Biochemist: The target is a Nocardioides protein containing an HNH endonuclease signature motif. Its sequence is: MADTNLFGAVTTEKILDWIRDLGPDATLTPVIDLNHDWAVDQHDPPEAMREQVITRDQHCVFPHCSVDSRRCDLDHIESYDDHGPPGQTSPDRLAPLCRRHHLAKTHGRWSYVRNKDGTYTWTNQYRRTWLVTTHGTIE

The starting design is an 81-residue minibinder: SFNHSQGILFKLAFTVPSRRARRIARRIKRSLERDENFFLRRVTLLRSGDTTRLEFSVVGKSNEERVIKKLIDIAADVVNQ

A model of the two together, with the target as the first chain:
């Protein structure tokens, strides 16, 4: 179990006191820490990892795309290698792509990397680049 | 707005009268969307006769006390009007 206290310094007693005005069946549940650093040794991300990635990135990460990440496939940014090292499946190595742009990447016309700051650099077949940020796409 | 690559996803759920459910959900949604501490991922309304359970899936920028309390206060202020 790698769970940590996702309420930080806030006690359960305080939470229960604060939600009392919402009724006797009110709940507040911390579900996902978007900074959780973990990996699995399989191609398919576990459901918790999928939820982390689609919550982290609200849309398809292709330049200027606005498809909701809940409707995207999870793409291995660097293609999964059945004979590669362990840990190829992790939140930092996955990103949501809609089917159209997933095919564009798979067909080799486009490639991308996830930068340390969480932005994405896309490169097309003519070596032109785009920077995708939370505030939009920059050419 | 805050960096959506960071933060904690919270689920806040509670039950209201069905006759008020859509209005309550809409007002809480608007308040969360205007607040720099939050990004609303989903609102679910699950009706069971005269009551409806509302669930808000919300990314809060941190787990600091002020952020967690603000999330709850936004909802409570609407419910208690």
């Amino acid at each position: 179990m790698a769970d940590t206290n996702l309420f930080g310094a806030v006690t359960t007693e305080k939470i229960l006191d604060w939600i009392r005005d919402l009724g006797p069946d009110a709940t507040l549940t911390p579900v996902i820490d978007l900074n959780h650093d973990w990996a699995v040794d399989q191609h398919d991300p576990p459901e918790a990892m999928r939820e982390q990635v689609i919550t982290r990135d609200q849309h398809c990460v292709f330049p200027h795309c606005s498809v909701d990440s809940r409707r995207c496939d999870l793409d291995h940014i660097e293609s999964y290698d059945d004979h590669g090292p362990p840990g190829q499946t992790s939140p930092d190595r996955l990103a949501p792509l809609c089917r159209r742009h997933h095919l564009a990447k798979t067909h080799g016309r486009w490639s991308y990397v996830r930068n340390k700051d969480g932005t994405y650099t896309w490169t097309n077949q003519y070596r032109r680049t785009w920077l995708v940020t939370t505030h939009g796409t920059i050419e | 707005s805050f960096n959506h690559s960071q933060g904690i996803l919270f689920k806040l759920a509670f039950t209201v009268p069905s006759r008020r459910a859509r209005r309550i959900a809409r007002r809480i949604k608007r308040s969360l969307e205007r607040d720099e501490n939050f990004f609303l991922r989903r609102v679910t309304l699950l009706r069971s006769g005269d009551t409806t359970r509302l669930e808000f899936s919300v990314v809060g920028k941190s787990n600091e006390e002020r952020v967690i309390k603000k999330l709850i206060d936004i909802a409570a202020d609407v419910v208690n009007q």

Where does it sit on the target?

Structural biologist: Its first strand pairs with the target strand running from T27 to I32, and its second helix lies against a hydrophobic patch around target W18 and L22. All structures and binding outcomes here are computed, not measured.

Biochemist: Binder Q6, in the loop before the first strand, only grazes target L34 and N35. Tell me if Q6→N compromises binding.

Structural biologist: It doesn't; it is predicted to strengthen it, and this becomes the current lead. N6 itself just brushes target N35, but binder S5 gains a backbone hydrogen bond to that residue, and binder I8 settles against target P30. The benefit may come from how the shorter side chain positions its neighbors.

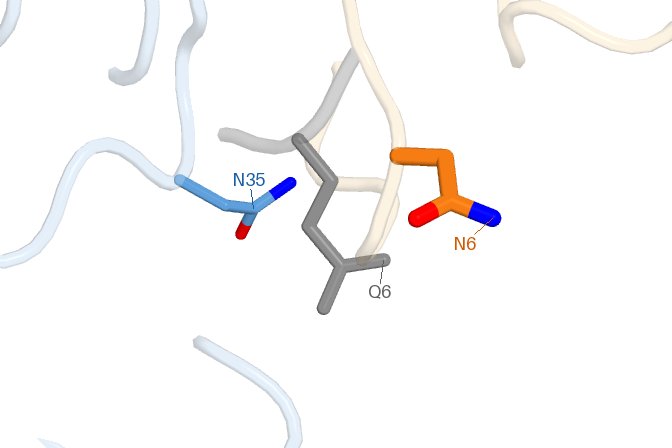
Q6→N near target N35, with the old binder laid onto the new pose, the old side chain gray, the new one orange and the target blue. These views use one predicted model apiece and draw its polar contacts as dashes; the description keeps to bonds found in a majority of the models.

Biochemist: Binder K11, in the first strand, pairs its backbone with target T29. Does K11→L help or hurt?

Structural biologist: It hurts predicted binding, so lysine stays. The pairing survives, but the two contacts just gained disappear, although others form elsewhere. This position may suit a long, charged side chain better than a branched hydrophobic one.

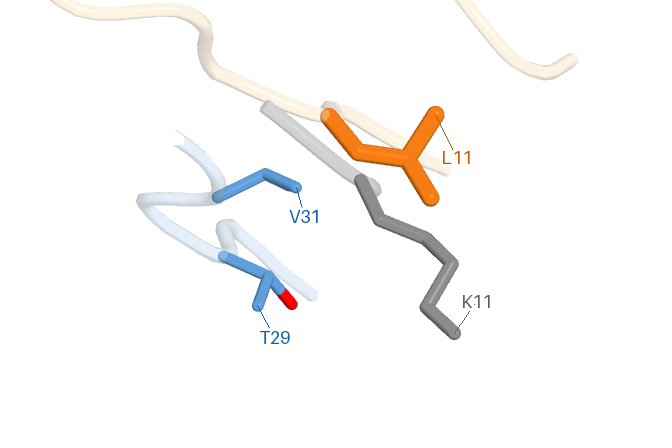
K11→L beside target T29 and V31.

Biochemist: I'm thinking about S57→W in the binder's third strand, where serine has no lasting contact with the target. Worth it?

Structural biologist: Probably, yes. A gain in binding is predicted, and the change is carried forward. Tryptophan reaches target V31, plausibly covering a hydrophobic surface that serine is too small to shield.

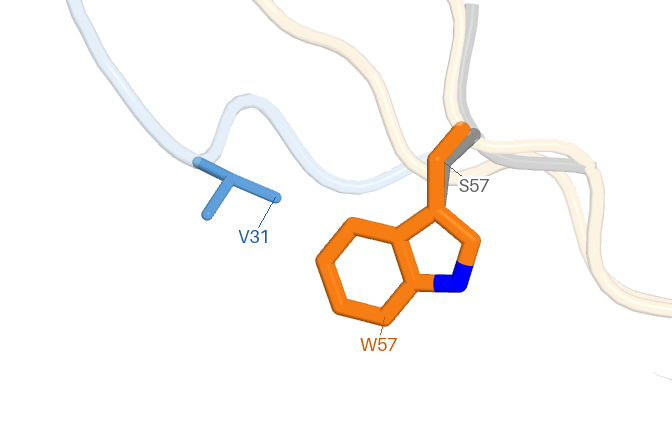
S57→W beside target V31.

Biochemist: Binder W57 now rests on target V31. Relative to the current lead, is the W57→M variant a tighter or a looser binder?

Structural biologist: Neither; predicted affinity is about the same, and tryptophan stays. Methionine also reaches target V31, suggesting that hydrophobic reach matters more here than an aromatic ring.

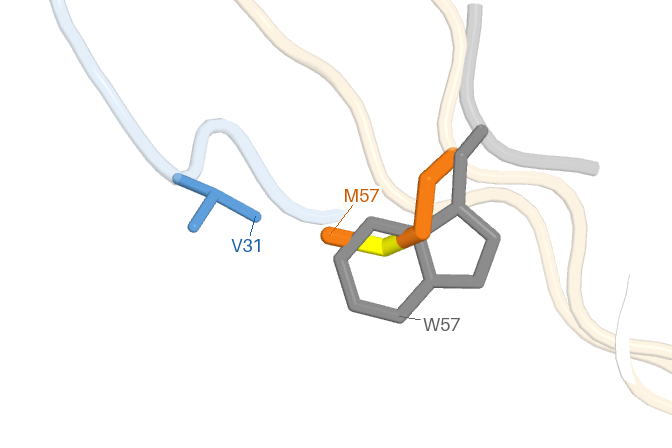
W57→M beside target V31.

Biochemist: Binder I8, in the first strand, lies against target L6 and P30. Tell me if I8→L compromises binding.

Structural biologist: Yes, modelled binding is compromised, so isoleucine stays. Leucine keeps target L6 but trades P30 for D33, and binder F10 also loses its contact with target P30. Moving the side chain's branch point seems to disturb the neighboring packing.

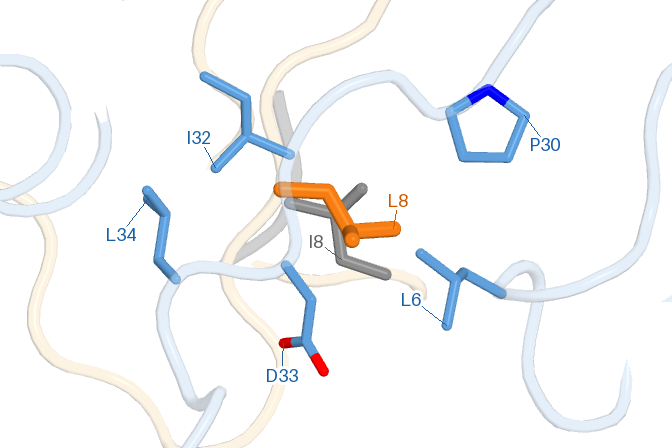
I8→L among target L6, P30 and D33.

Biochemist: Binder N80, at the end of the second helix, hardly reaches target D21. Does N80→H help or hurt?

Structural biologist: Neither, by the prediction, so it isn't kept. Histidine hydrogen-bonds to the backbone of target D21, while binder A76 loses contact with target L22. The two effects may cancel.

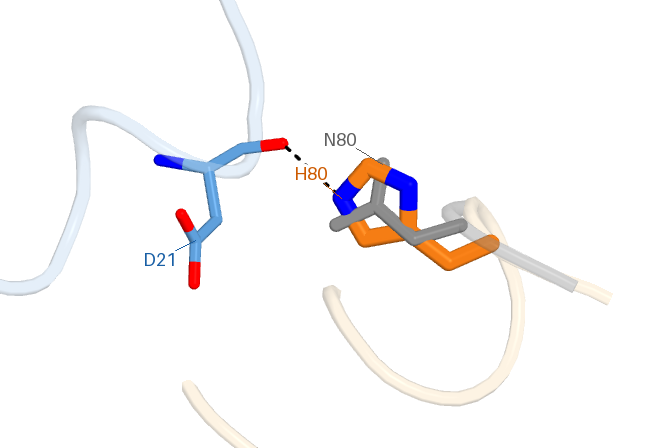
N80→H near target D21.

Biochemist: Binder G7, just before the first strand, makes a backbone-to-backbone hydrogen bond with target L34. Is G7→Y worth it?

Structural biologist: Probably not; binding is predicted to fall, and glycine stays. Tyrosine keeps the bond and adds packing against target L34, so the contacts don't explain the drop. Perhaps the loop needs a backbone shape that glycine adopts more easily.

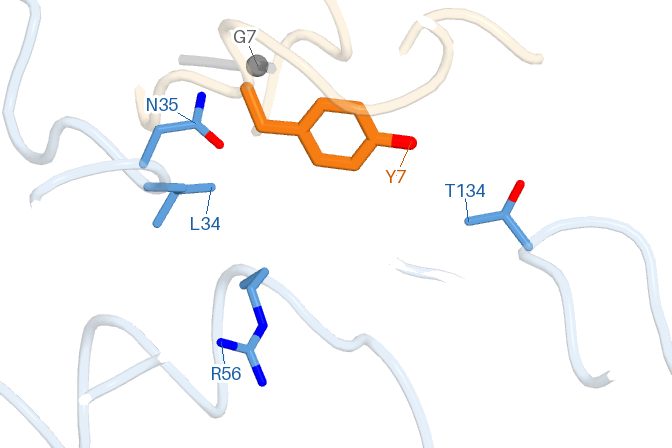
G7→Y near target L34, N35 and R56.

Biochemist: In the current lead, binder V59 on the third strand only skims target L34 and T55. Is the V59→A variant tighter or looser?

Structural biologist: Much looser in the prediction, so valine stays. Alanine still skims both, but binder I8 loses target L6, binder L9 loses target T55, and binder R41 loses its hydrogen bond to the target I54 backbone. Valine probably supports the residues that make those contacts, and it also favors a strand more than alanine does.

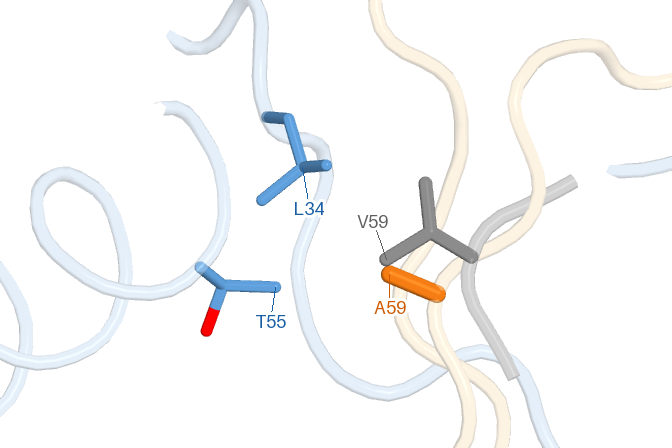
V59→A near target L34 and T55.

Biochemist: Binder A13, in the first strand, pairs its backbone with target T27. Tell me if A13→H compromises binding.

Structural biologist: No, predicted binding is intact, though with no gain alanine stays. Histidine keeps the pairing and adds a hydrogen bond and packing with target T27. Binder R53, however, loses its bond to the target D25 backbone, which may offset them.

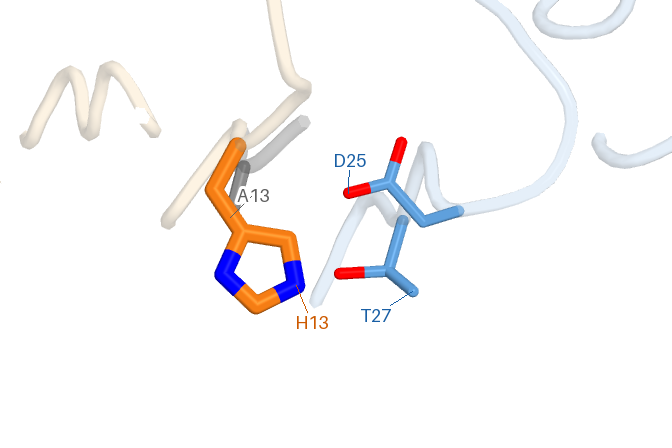
A13→H beside target D25 and T27.

Biochemist: Binder L12, on the same strand, nestles against target L22 and L28. Does L12→K help or hurt?

Structural biologist: It hurts predicted binding badly, and leucine stays. The variant can't be placed reliably on the target, so its contacts are unknown. The likely cost is putting a charge among hydrophobic side chains, where little compensates for the water it sheds.

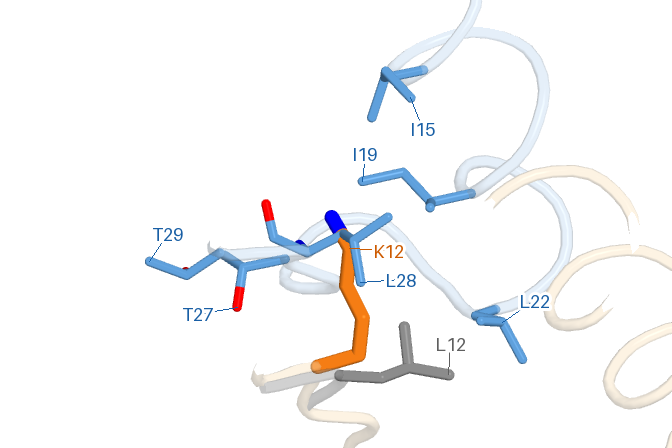
L12→K, with the variant laid onto the earlier design's pose, near target I19, L22 and L28.

Biochemist: Binder E65, in the second helix, touches target V10 and W18 and forms a salt bridge with target K14. I'm thinking about E65→Q. Worth it?

Structural biologist: Not for binding; no real change is expected, and glutamate stays. Glutamine loses the salt bridge but keeps both packing contacts. That suggests the charge pair contributes little, as is common where water competes for the charges.

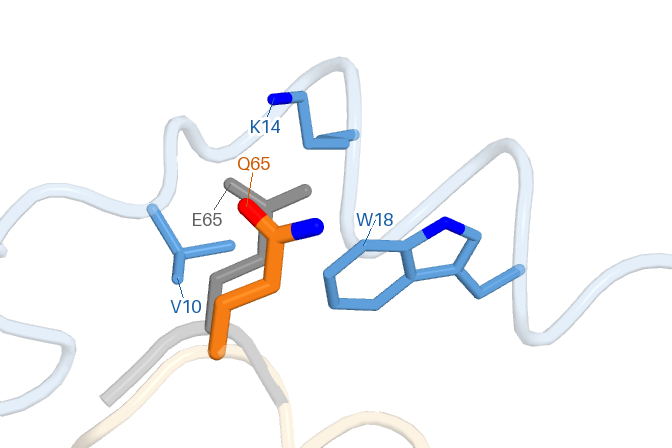
E65→Q beside target V10, K14 and W18.

Biochemist: Binder L9, in the first strand, pairs with the backbone of target V31 and I32, and its side chain contacts both, plus target T55. Is the L9→D variant tighter or looser than the current lead?

Structural biologist: Far looser, as modelled, so leucine stays. Of those partners, aspartate keeps only target V31. Binder G7 also loses its backbone bond to target L34, and binder I8 comes away from target L6 and P30. A short, charged side chain on this largely hydrophobic surface appears to unzip that end of the pairing.

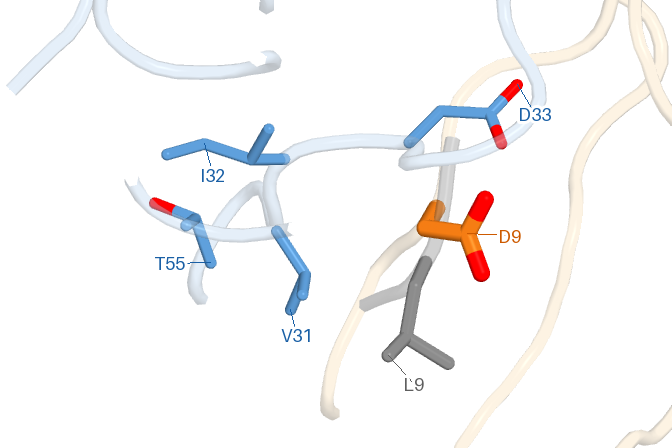
L9→D among target V31, I32 and T55.

Biochemist: Binder N63, in the loop before the second helix, hydrogen-bonds to the backbone of target L6 and leans on target F7. Tell me if N63→L compromises binding.

Structural biologist: Yes, binding is predicted to weaken, so the change is dropped. Leucine touches both target residues, but its side chain cannot make the hydrogen bond. The added hydrophobic contact apparently doesn't make up for it.

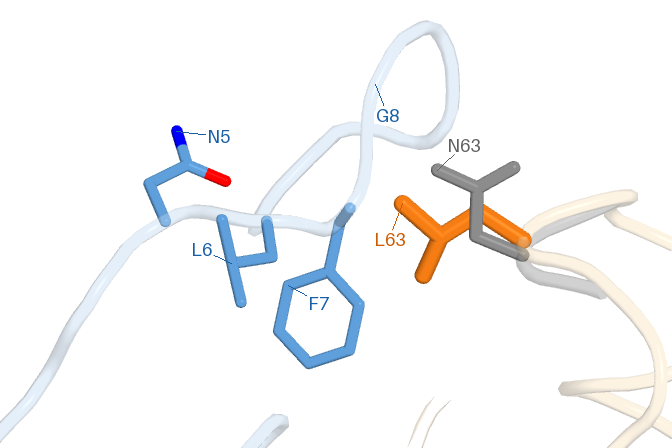
N63→L near target L6 and F7.

Biochemist: Back to binder G7 and its backbone bond with target L34. Does G7→I help or hurt?

Structural biologist: It hurts, according to the prediction, and glycine stays again. Isoleucine keeps the bond, packs against target L34 and adds a backbone hydrogen bond to target N35, while binder I68 loses target V10. Two different bulky residues now fare worse despite added local contacts, which points to a preference for glycine's flexibility or small size.

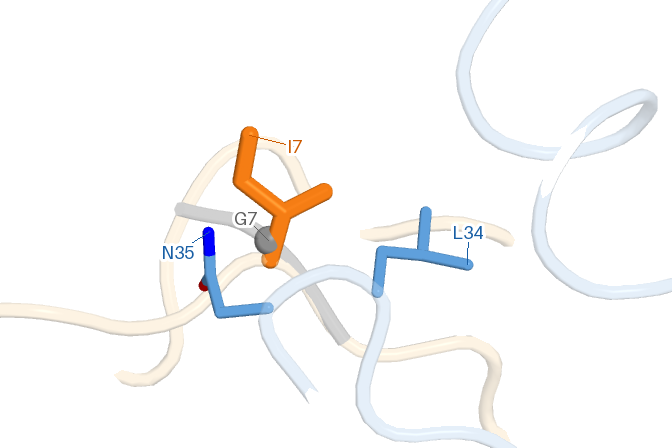
G7→I beside target L34 and N35.

Biochemist: I'm thinking about K11→R, where the binder's backbone pairs with target T29. Worth it?

Structural biologist: Not for binding; the prediction is essentially level, so lysine stays. Arginine preserves the pairing, and binder V59 gains contact with target L34. Since arginine is tolerated and leucine is costly, a long, positively charged side chain seems to suit this position.

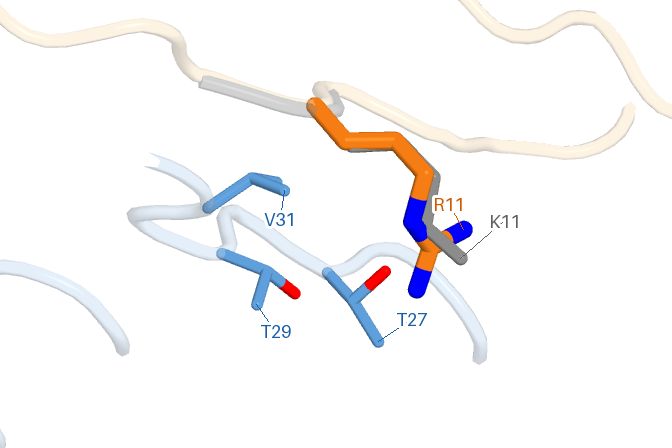
K11→R near target T27, T29 and V31.

Biochemist: Binder I8 still lies against target L6 and P30. Relative to the current lead, is the I8→Y variant tighter or looser?

Structural biologist: Tighter in the prediction, and it becomes the current lead. Tyrosine instead rests on target D33 and hydrogen-bonds to target N35. The adjoining loop engages too: binder S5 gains a hydrogen bond to target N35, and binder N6 packs against target L34 and bonds to its backbone. Leucine also reaches target D33 yet fares worse, so the added hydrogen bonds are the likelier source of the gain.

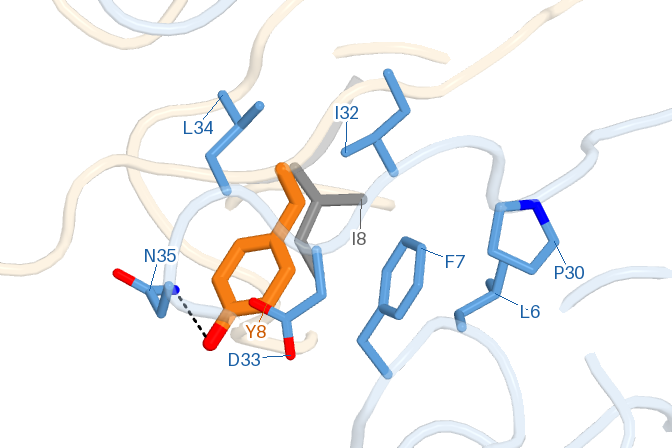
I8→Y among target L6, P30, D33 and N35.

Biochemist: In this lead, binder V59 sits against target L34. Tell me if V59→E compromises binding.

Structural biologist: Yes, predicted binding is severely compromised, so valine stays. Glutamate makes no persistent target contact, and the new contacts of binder S5 and N6 vanish. As with alanine, the damage spreads to other residues, consistent with valine acting as a hydrophobic support for this end of the interface.

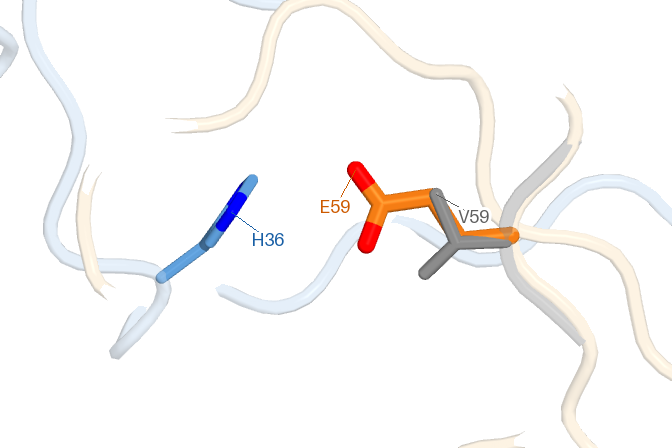
V59→E near target H36, with the old binder laid onto the new pose.

Biochemist: Which design comes out best overall?

Structural biologist: The one carrying Q6→N + I8→Y + S57→W. It is predicted to bind far better than the starting design, with a confidently modelled interface. Its sequence is: SFNHSNGYLFKLAFTVPSRRARRIARRIKRSLERDENFFLRRVTLLRSGDTTRLEFWVVGKSNEERVIKKLIDIAADVVNQ

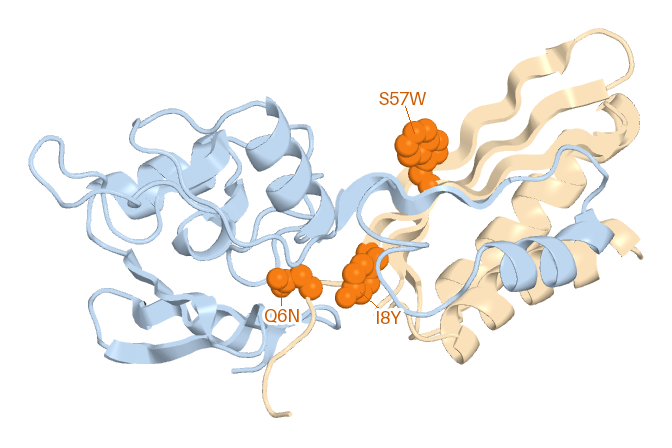
The whole final complex, with the target pale blue, the binder pale orange and the side chains of Q6→N + I8→Y + S57→W as orange spheres.

Biochemist: So what does this target want from a binder?

Structural biologist: The predictions favor a strand paired along target T27 to I32, anchored by hydrophobic side chains at binder L9 and L12 and supported by binder V59. Binder F10, F14 and the second helix cover the adjoining hydrophobic patch, though these variants say little about alternatives for most of that packing.

On that base, they favor asparagine at binder position 6, a tyrosine at 8 that can hydrogen-bond to target N35, and a large hydrophobic residue at 57, either tryptophan or methionine, to cover target V31. They also favor keeping the binder's glycine at 7, lysine or arginine at 11, and asparagine at 63. New hydrogen bonds from binder positions 13 and 80 bring no predicted gain, and the salt bridge from 65 looks dispensable.

Above all, the predictions argue against putting a charge at binder positions 9, 12 or 59, or shrinking 59. Bulk at 7 and leucine at 8, 11 or 63 are also worth avoiding.